The target is the periplasmic divalent cation tolerance protein from Synechococcales.

Target sequence, whose residues carry no prefix: MTGSIDQEQQLLTIHTTVANLDDARQLARRVVAGRLAACAQLQPIDSLYFWKGELVEEQEIRISFKTSRGQQPALMELIREAHPYELPEISTTPLQDVDPAYRRWLIEQVQPSGAPAPAQEPKKEPEQEPKSPWQSDPIAER

Starting antibody Fv, numbered sequentially along its heavy (H:) and light (L:) chains: VH: EVKLLESGPGLVAPSESLSITCTISGFQLSYSWISWIRQPPGKGLEWLGVIYPNGFTAFNSLFKSRLSITRDNSKSQVFLEMDSLQTDDTAMYYCAKDTMRVGMAYWGQGTSVTVSS VL: EIVMTQSPKFMSTSIGDRVNITCKATQNIDASVTWYQQKPGQSPQALIFLASRRVTGVPARFTGSGSGTDFTLTINNVKSEDLADYFCLQGYDVPLTFGSGTKLEIK

Predicted starting complex, target first:
Amino acid sequence: MTGSIDQEQQLLTIHTTVANLDDARQLARRVVAGRLAACAQLQPIDSLYFWKGELVEEQEIRISFKTSRGQQPALMELIREAHPYELPEISTTPLQDVDPAYRRWLIEQVQPSGAPAPAQEPKKEPEQEPKSPWQSDPIAER
Amino acid sequence: EVKLLESGPGLVAPSESLSITCTISGFQLSYSWISWIRQPPGKGLEWLGVIYPNGFTAFNSLFKSRLSITRDNSKSQVFLEMDSLQTDDTAMYYCAKDTMRVGMAYWGQGTSVTVSS
Amino acid sequence: EIVMTQSPKFMSTSIGDRVNITCKATQNIDASVTWYQQKPGQSPQALIFLASRRVTGVPARFTGSGSGTDFTLTINNVKSEDLADYFCLQGYDVPLTFGSGTKLEIK
């Protein structure tokens, strides 16, 4: 069963691939800073594919954004708008059986600010991203 | 065509509040970053803050205690509010669409705000 | 906060000359620099993004270089329409910060 709110909090990964680390880092930083994803994972990859009749082999960077379904439309549109490729990979995979603490943390990062309790979120420096359970680089520790 | 247009009060008395409206067209506000920037006469650009597609905001720390940025997606409008104005808050105020690749690629024409008694 | 130190503050040059404007960041910001041109009475317009990539429609005589902390905007073969203020912007981390600007005048 899912209501509209439950559907919006389903977790997923959105994937894309860019040519180099500078593009990947810029896209990833802006997406995470804009709270469209809780984290971005960057992986160097080798890609093989046909493009305009030629077999191409390239080194690329794969970006995986962890987010909620509520953020998916805005994030996918932003990736399309910002993407340097003529035909970028933009795809999603659902996350299943997510650890409850990780799920809470993830949703907290991307939840819209509509009427946030001014409640003291204990701790966090203003405007700074909350500290992750990984405590240094949220992605590098795993 | 992407357009942004600022509309503000022009003249504000010291210690009062400023409210500026940015009306956008040619793109979906709900998917966009909108930043506010100001430029005092004869001086450089100061970034004030941003509202993200999901409604989160971030502010320049020098202004954070006096700034609020909100929006109405149905009206395609973003609002800047600033409290406790002083004469050195006199500036041209701009809204800009912040894009992933280029940064602030599309700017409004600006609205002039003068703070004087 | 990341400070962008821009130089020179003022430059007077001749048509046909080559002009270099620099920005230095207080920390590594990868290639996250955008260069803006602001002609008198106008809003800023982006010229170069990601340190070295030209915005569509910007003449090839504008080039950008640098990575890390040191960035340069180069204007080759300066033309009369290049009279403007020029600003760098770091887009690496909030708060976003501009360089102080360079006023370019044509003799």

All structures and binding effects described here come from computation, not measurement.

## Mutant 1

H:Trp33 rests against the target's Arg30, Gly34 and Leu78. H:Met100 touches Leu27, Arg30, Val31, Leu78 and Ala82, and its backbone hydrogen-bonds to Gln26. If you try H:p.Trp33Tyr with H:p.Met100Leu, what would you expect for predicted binding?

Result: A large improvement, making this the running best. The binder shifts, and H:Tyr33 adds a hydrogen bond to the Arg30 backbone and contact with Leu36. H:Leu100 keeps the Gln26 bond but packs only against Arg30 and Leu78. The pair may fit this largely nonpolar helical surface better, though neither swap can take sole credit.

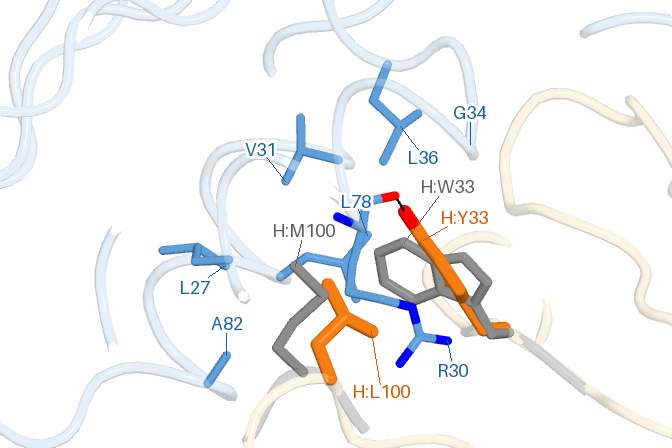
H:p.Trp33Tyr and H:p.Met100Leu near Arg30, Leu36 and Leu78, with the old binder overlaid on the new pose (old side chains gray, new orange, target residues blue). Here and below, any dashes link polar atoms that lie close in one sampled model; the discussion ignores those that don't recur across predictions.

## Mutant 2

H:Pro53 touches Leu36, and L:Asp30 forms a salt bridge with Arg25. Against the running best, which prediction fits H:p.Pro53Ala with L:p.Asp30Glu: better, worse or tie?

Result: Far worse, and both swaps are dropped. No reliable complex emerges, so there are no new contacts to read. Losing proline could loosen its loop, or the longer acid could fit poorly.

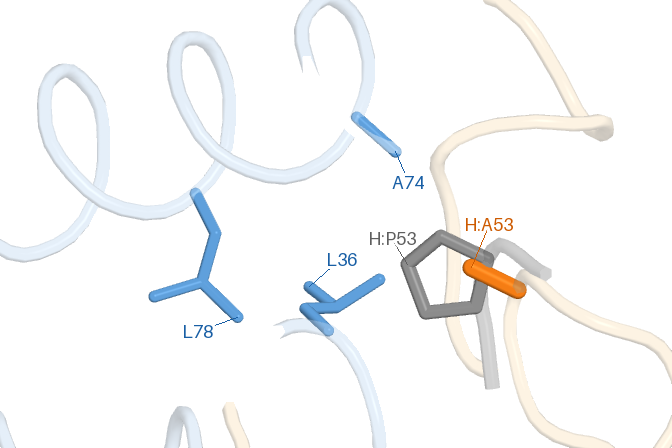
H:p.Pro53Ala beside Leu36, Ala74 and Leu78.

## Mutant 3

H:Phe56 lies against Arg35, Gln111 and Pro112, while L:Ser32 hydrogen-bonds to Gln26. What do H:p.Phe56Tyr and L:p.Ser32Thr do to predicted affinity?

Result: They reduce it sharply, and neither is kept. The model cannot place the binder with confidence. An extra hydroxyl or methyl may crowd a close-fitting site, but either swap could be responsible.

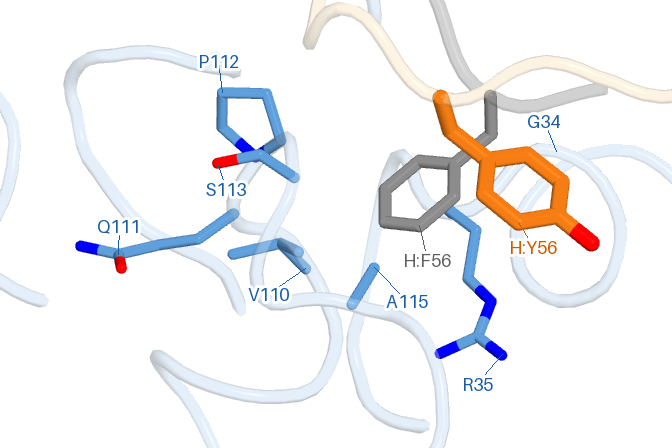
H:p.Phe56Tyr near Arg35, Gln111 and Pro112.

## Mutant 4

L:Asp30 pairs with Arg25 in the running best. If you try L:p.Asp30Glu alone, what change in modelled binding would you anticipate?

Result: A steep decline, with no dependable pose, so aspartate stays. The charge is unchanged, which suggests that length or local loop geometry matters. This swap could account for mutant 2 by itself, leaving the effect of H:p.Pro53Ala unknown.

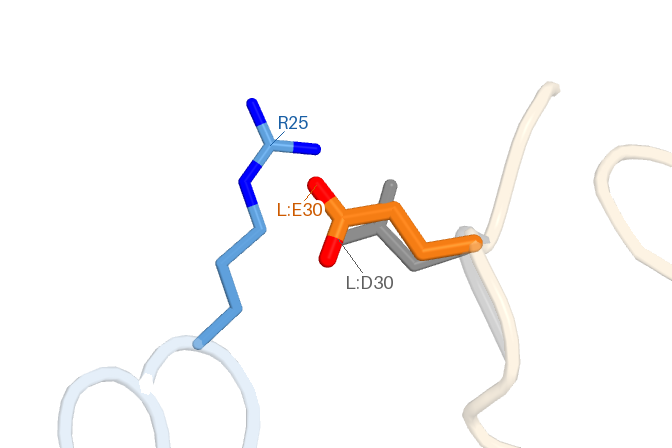
L:p.Asp30Glu beside Arg25, overlaid on the earlier design's pose.

## Mutant 5

H:Leu100 touches Arg30 and Leu78 and bonds to Gln26 through its backbone; H:Tyr106 has no consistent target contact. Is H:p.Leu100Asp with H:p.Tyr106Trp predicted to be better, worse or tied?

Result: Much worse, and both are discarded. The binder's placement becomes uncertain. Burying a charge among nonpolar side chains is a plausible cost, although the bulkier tryptophan might also disturb the loop.

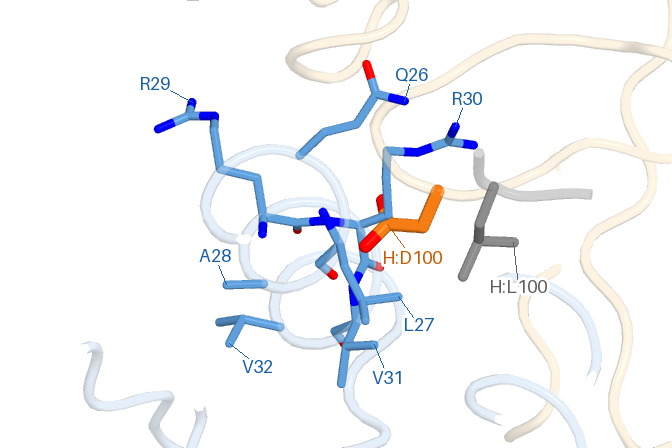
H:p.Leu100Asp near Gln26, Leu27, Arg30 and Val31, overlaid on the earlier design's pose.

## Mutant 6

H:Asp98 makes a salt bridge with Arg30. What does H:p.Asp98Glu do to computed affinity?

Result: It raises it, giving a new running best. The bridge survives as the binder shifts. H:Pro53 now reaches Ala74, H:Thr99 reaches Glu81 and H:Leu100 reaches Val31, while H:Arg101 loses its backbone bond to Gln26. The extra methylene probably lets neighbouring residues settle closer without breaking the charge pair.

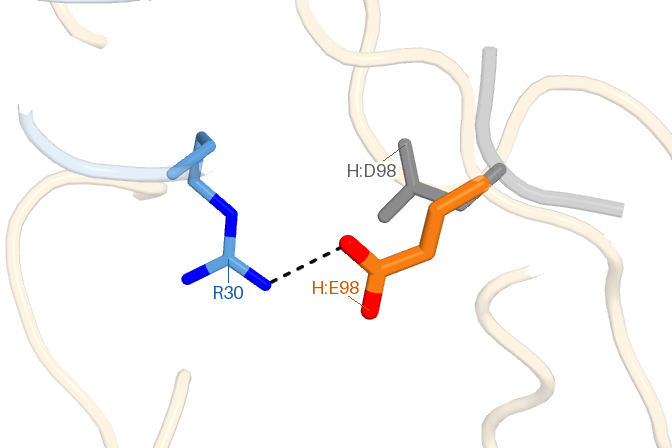
H:p.Asp98Glu beside Arg30.

## Mutant 7

L:Ser32 hydrogen-bonds to Gln26. What would you expect L:p.Ser32His to do to predicted binding?

Result: A large decline, so serine stays. Histidine leans on Gln26 and Arg29 without making the hydrogen bond. H:Leu100 also loses its backbone bond to Gln26, though H:Arg101 regains one. The ring seems too bulky for this spot.

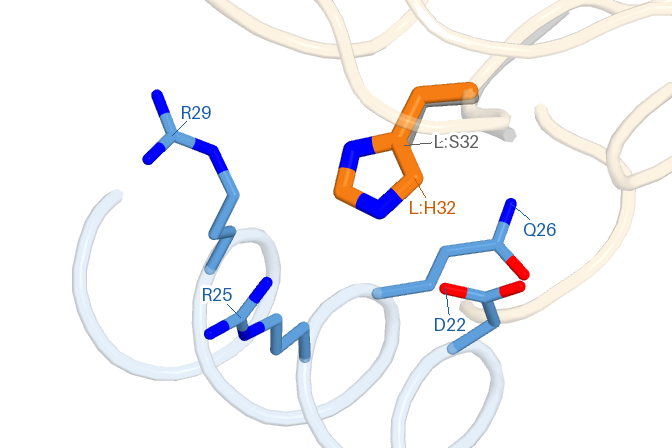
L:p.Ser32His near Arg25, Gln26 and Arg29.

## Mutant 8

H:Tyr33 bonds to the Arg30 backbone and touches Arg30, Gly34, Leu36 and Leu78. L:Arg53 forms a salt bridge with Asp23. Which prediction suits H:p.Tyr33Trp with L:p.Arg53Gly: better, worse or tie?

Result: Worse, and neither is retained. Tryptophan keeps the packing but lacks the hydrogen bond, glycine gives up the salt bridge, and H:Leu100 loses touch with Leu27 and Arg30. Any of these losses could contribute.

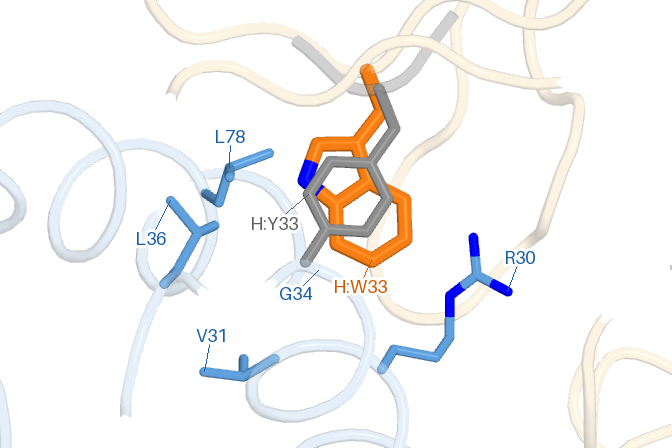
H:p.Tyr33Trp among Arg30, Gly34, Leu36 and Leu78.

## Mutant 9

H:Tyr33 still bonds to the Arg30 backbone and packs from Arg30 across to Leu78. What does H:p.Tyr33Met do to predicted affinity?

Result: It leaves it about the same, and the running best keeps tyrosine. Methionine touches only Leu78, but H:Pro53 gains contact there too, and the backbones of H:Thr99 and H:Leu100 bond to Arg30. These gains may compensate, and the tyrosine's hydrogen bond appears dispensable.

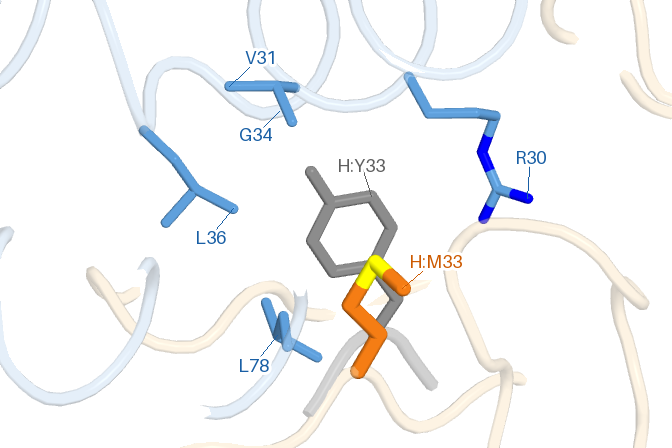
H:p.Tyr33Met near Arg30, Leu36 and Leu78.

## Mutant 10

H:Arg101 pairs with Asp23, touches Leu27, Ala82 and Pro84, and bonds to the Ala82 backbone. L:Gly91 only grazes Gln26 and Arg30. If you try H:p.Arg101Asn with L:p.Gly91Ile, how should modelled binding respond?

Result: It improves, and this becomes the running best. Asparagine keeps only the Ala82 bond and packing, while isoleucine remains marginal to the interface. The backbones of H:Thr99 and H:Leu100 gain bonds to Arg30. Better seating of that loop may outweigh the lost salt bridge, but the swaps' separate effects are unknown.

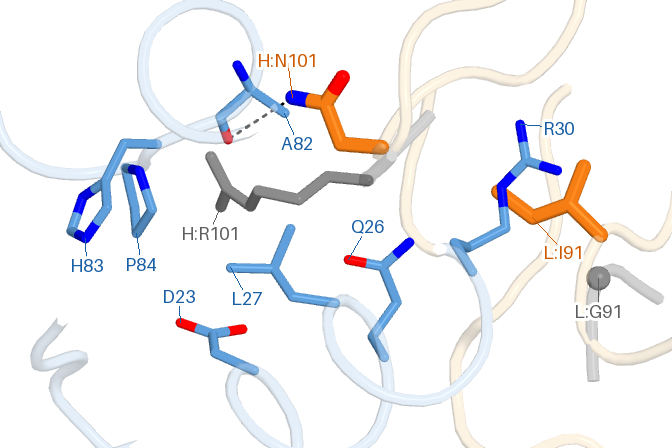
H:p.Arg101Asn and L:p.Gly91Ile with Asp23, Gln26, Arg30 and Ala82.

## Mutant 11

H:Phe56 packs against Arg35 and the stretch from Gln109 to Pro112, while L:Asp93 just brushes Arg29. Is H:p.Phe56His with L:p.Asp93Gly computed to be better, worse or tied?

Result: Roughly a tie, so neither is carried forward. Histidine touches Arg35 and Ser113 and bonds to the Gln111 backbone. Glycine makes no lasting contact, and Arg29 loses its bond to L:Tyr92 but pairs with L:Asp30. New polar contacts seem to balance the losses.

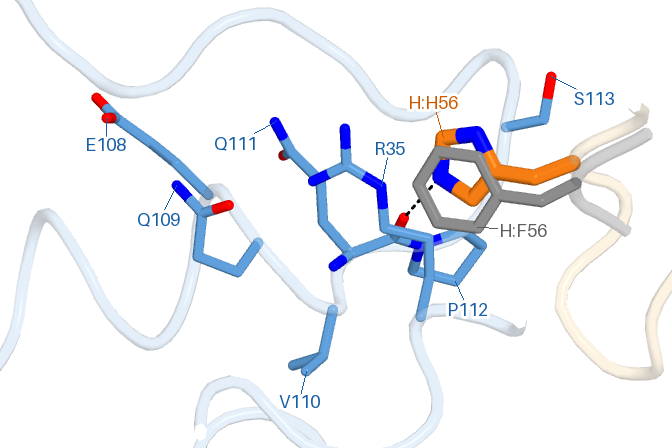
H:p.Phe56His near Arg35, Gln111 and Ser113.

## Mutant 12

H:Tyr33 bonds to the Arg30 backbone and touches Leu36 and Leu78. H:Leu100 sits among Leu27, Arg30, Val31, Leu78 and Ala82, with backbone bonds to Gln26 and Arg30. What do H:p.Tyr33Phe and H:p.Leu100Met do to predicted affinity?

Result: They reduce it and are dropped. Phenylalanine adds contact with Gly34 but has no hydroxyl for the hydrogen bond, and methionine misses Val31. Since mutant 9 tolerates losing that bond, leucine's shape may matter, though this pair cannot prove it.

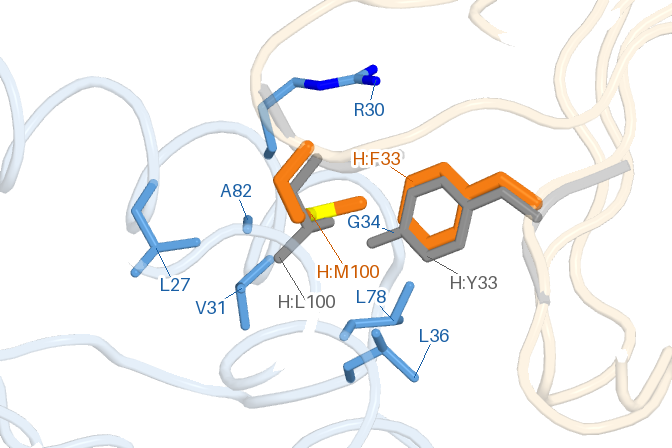
H:p.Tyr33Phe and H:p.Leu100Met near Arg30, Val31, Leu36 and Leu78.

## Mutant 13

H:Leu100 occupies the hollow lined by Leu27, Val31, Leu78 and Ala82, and L:Ile91 lightly touches Gln26 and Arg30. What predicted binding would you anticipate from H:p.Leu100Ser with L:p.Ile91Arg?

Result: A large decline, and neither swap is kept. Serine bonds to the Leu78 backbone but packs only against Ala82, while the new arginine lies close to the like-charged Arg30. An underfilled hollow and repulsion are both plausible causes.

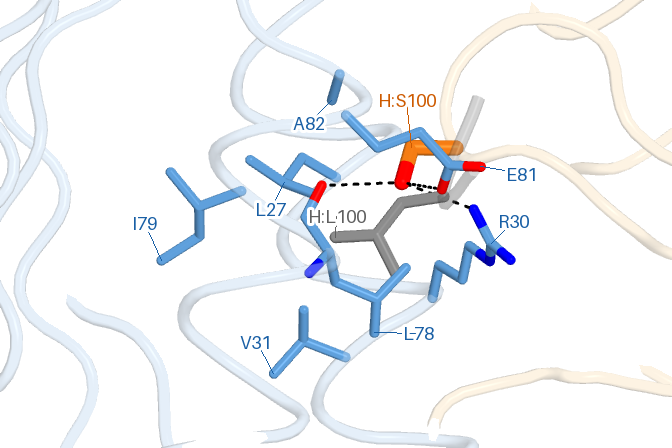
H:p.Leu100Ser among Leu27, Val31, Leu78 and Ala82.

## Mutant 14

H:Tyr33 touches Leu36 and Leu78 and bonds to the Arg30 backbone; H:Phe56 covers Arg35 and Gln109 through Pro112. Which prediction fits H:p.Tyr33Glu with H:p.Phe56Asp: better, worse or tie?

Result: Far worse, with no trustworthy pose, so both are discarded. Despite nearby target arginines, the acids probably cannot replace the rings' packing, and they are costly to bury.

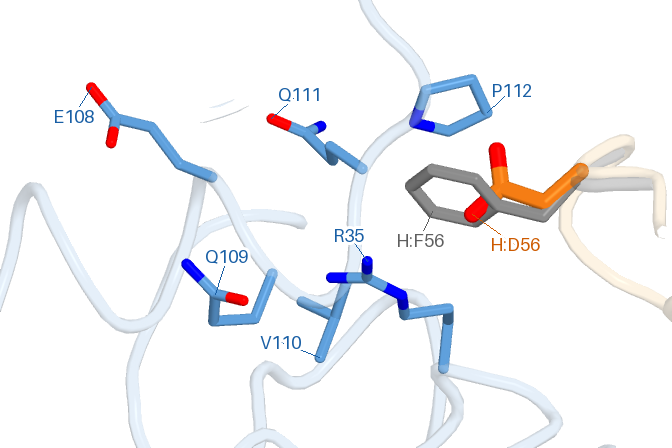
H:p.Phe56Asp near Arg35 and Gln109 through Pro112, overlaid on the earlier design's pose.

## The overall best design

Mutant 10 is the overall best, predicted to bind far better than the start and with a confidently modelled interface. It carries H:p.Trp33Tyr, H:p.Asp98Glu, H:p.Met100Leu, H:p.Arg101Asn and L:p.Gly91Ile.

Final sequence: VH: EVKLLESGPGLVAPSESLSITCTISGFQLSYSYISWIRQPPGKGLEWLGVIYPNGFTAFNSLFKSRLSITRDNSKSQVFLEMDSLQTDDTAMYYCAKETLNVGMAYWGQGTSVTVSS VL: EIVMTQSPKFMSTSIGDRVNITCKATQNIDASVTWYQQKPGQSPQALIFLASRRVTGVPARFTGSGSGTDFTLTINNVKSEDLADYFCLQIYDVPLTFGSGTKLEIK

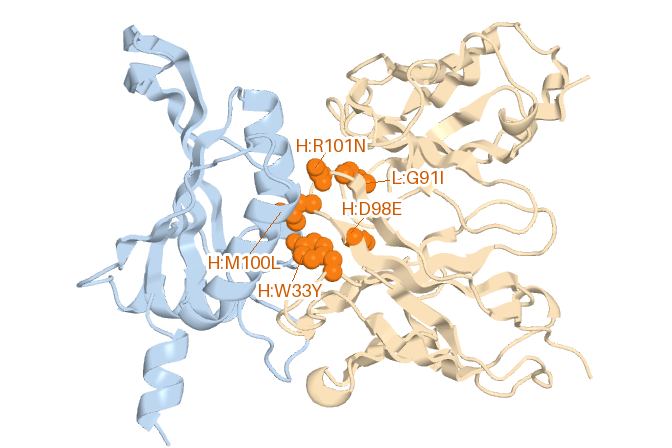
The whole final complex, with the target pale blue, the binder pale orange and side chains that differ from the start as orange spheres.

## What this target wants

The predictions favor nonpolar packing on the target's helices, edged by well-placed charges. H:Leu100 fills the hollow among Leu27, Val31, Leu78 and Ala82. H:Tyr33 covers Leu36 and Leu78, with methionine a comparable alternative. H:Phe56 lies along Arg35 and the segment around Gln111, where histidine also looks tolerable.

Acid length depends on the site: the models prefer glutamate at H:98 facing Arg30, but aspartate at L:30 facing Arg25. They also favor a small serine at L:32, and the best design combines H:Asn101 at Ala82 with L:Ile91. It retains salt bridges from L:Arg53 to Asp23 and H:Lys97 to Glu81, and packing by H:Tyr31, H:Tyr52 and H:Pro53, though none of these is tested alone.

The predictions argue against bulk at L:32 and a longer acid at L:30. Less certainly, because these swaps come in pairs, they disfavor acids at H:33 or H:56, small polar or charged side chains at H:100, and positive charge at L:91 beside Arg30.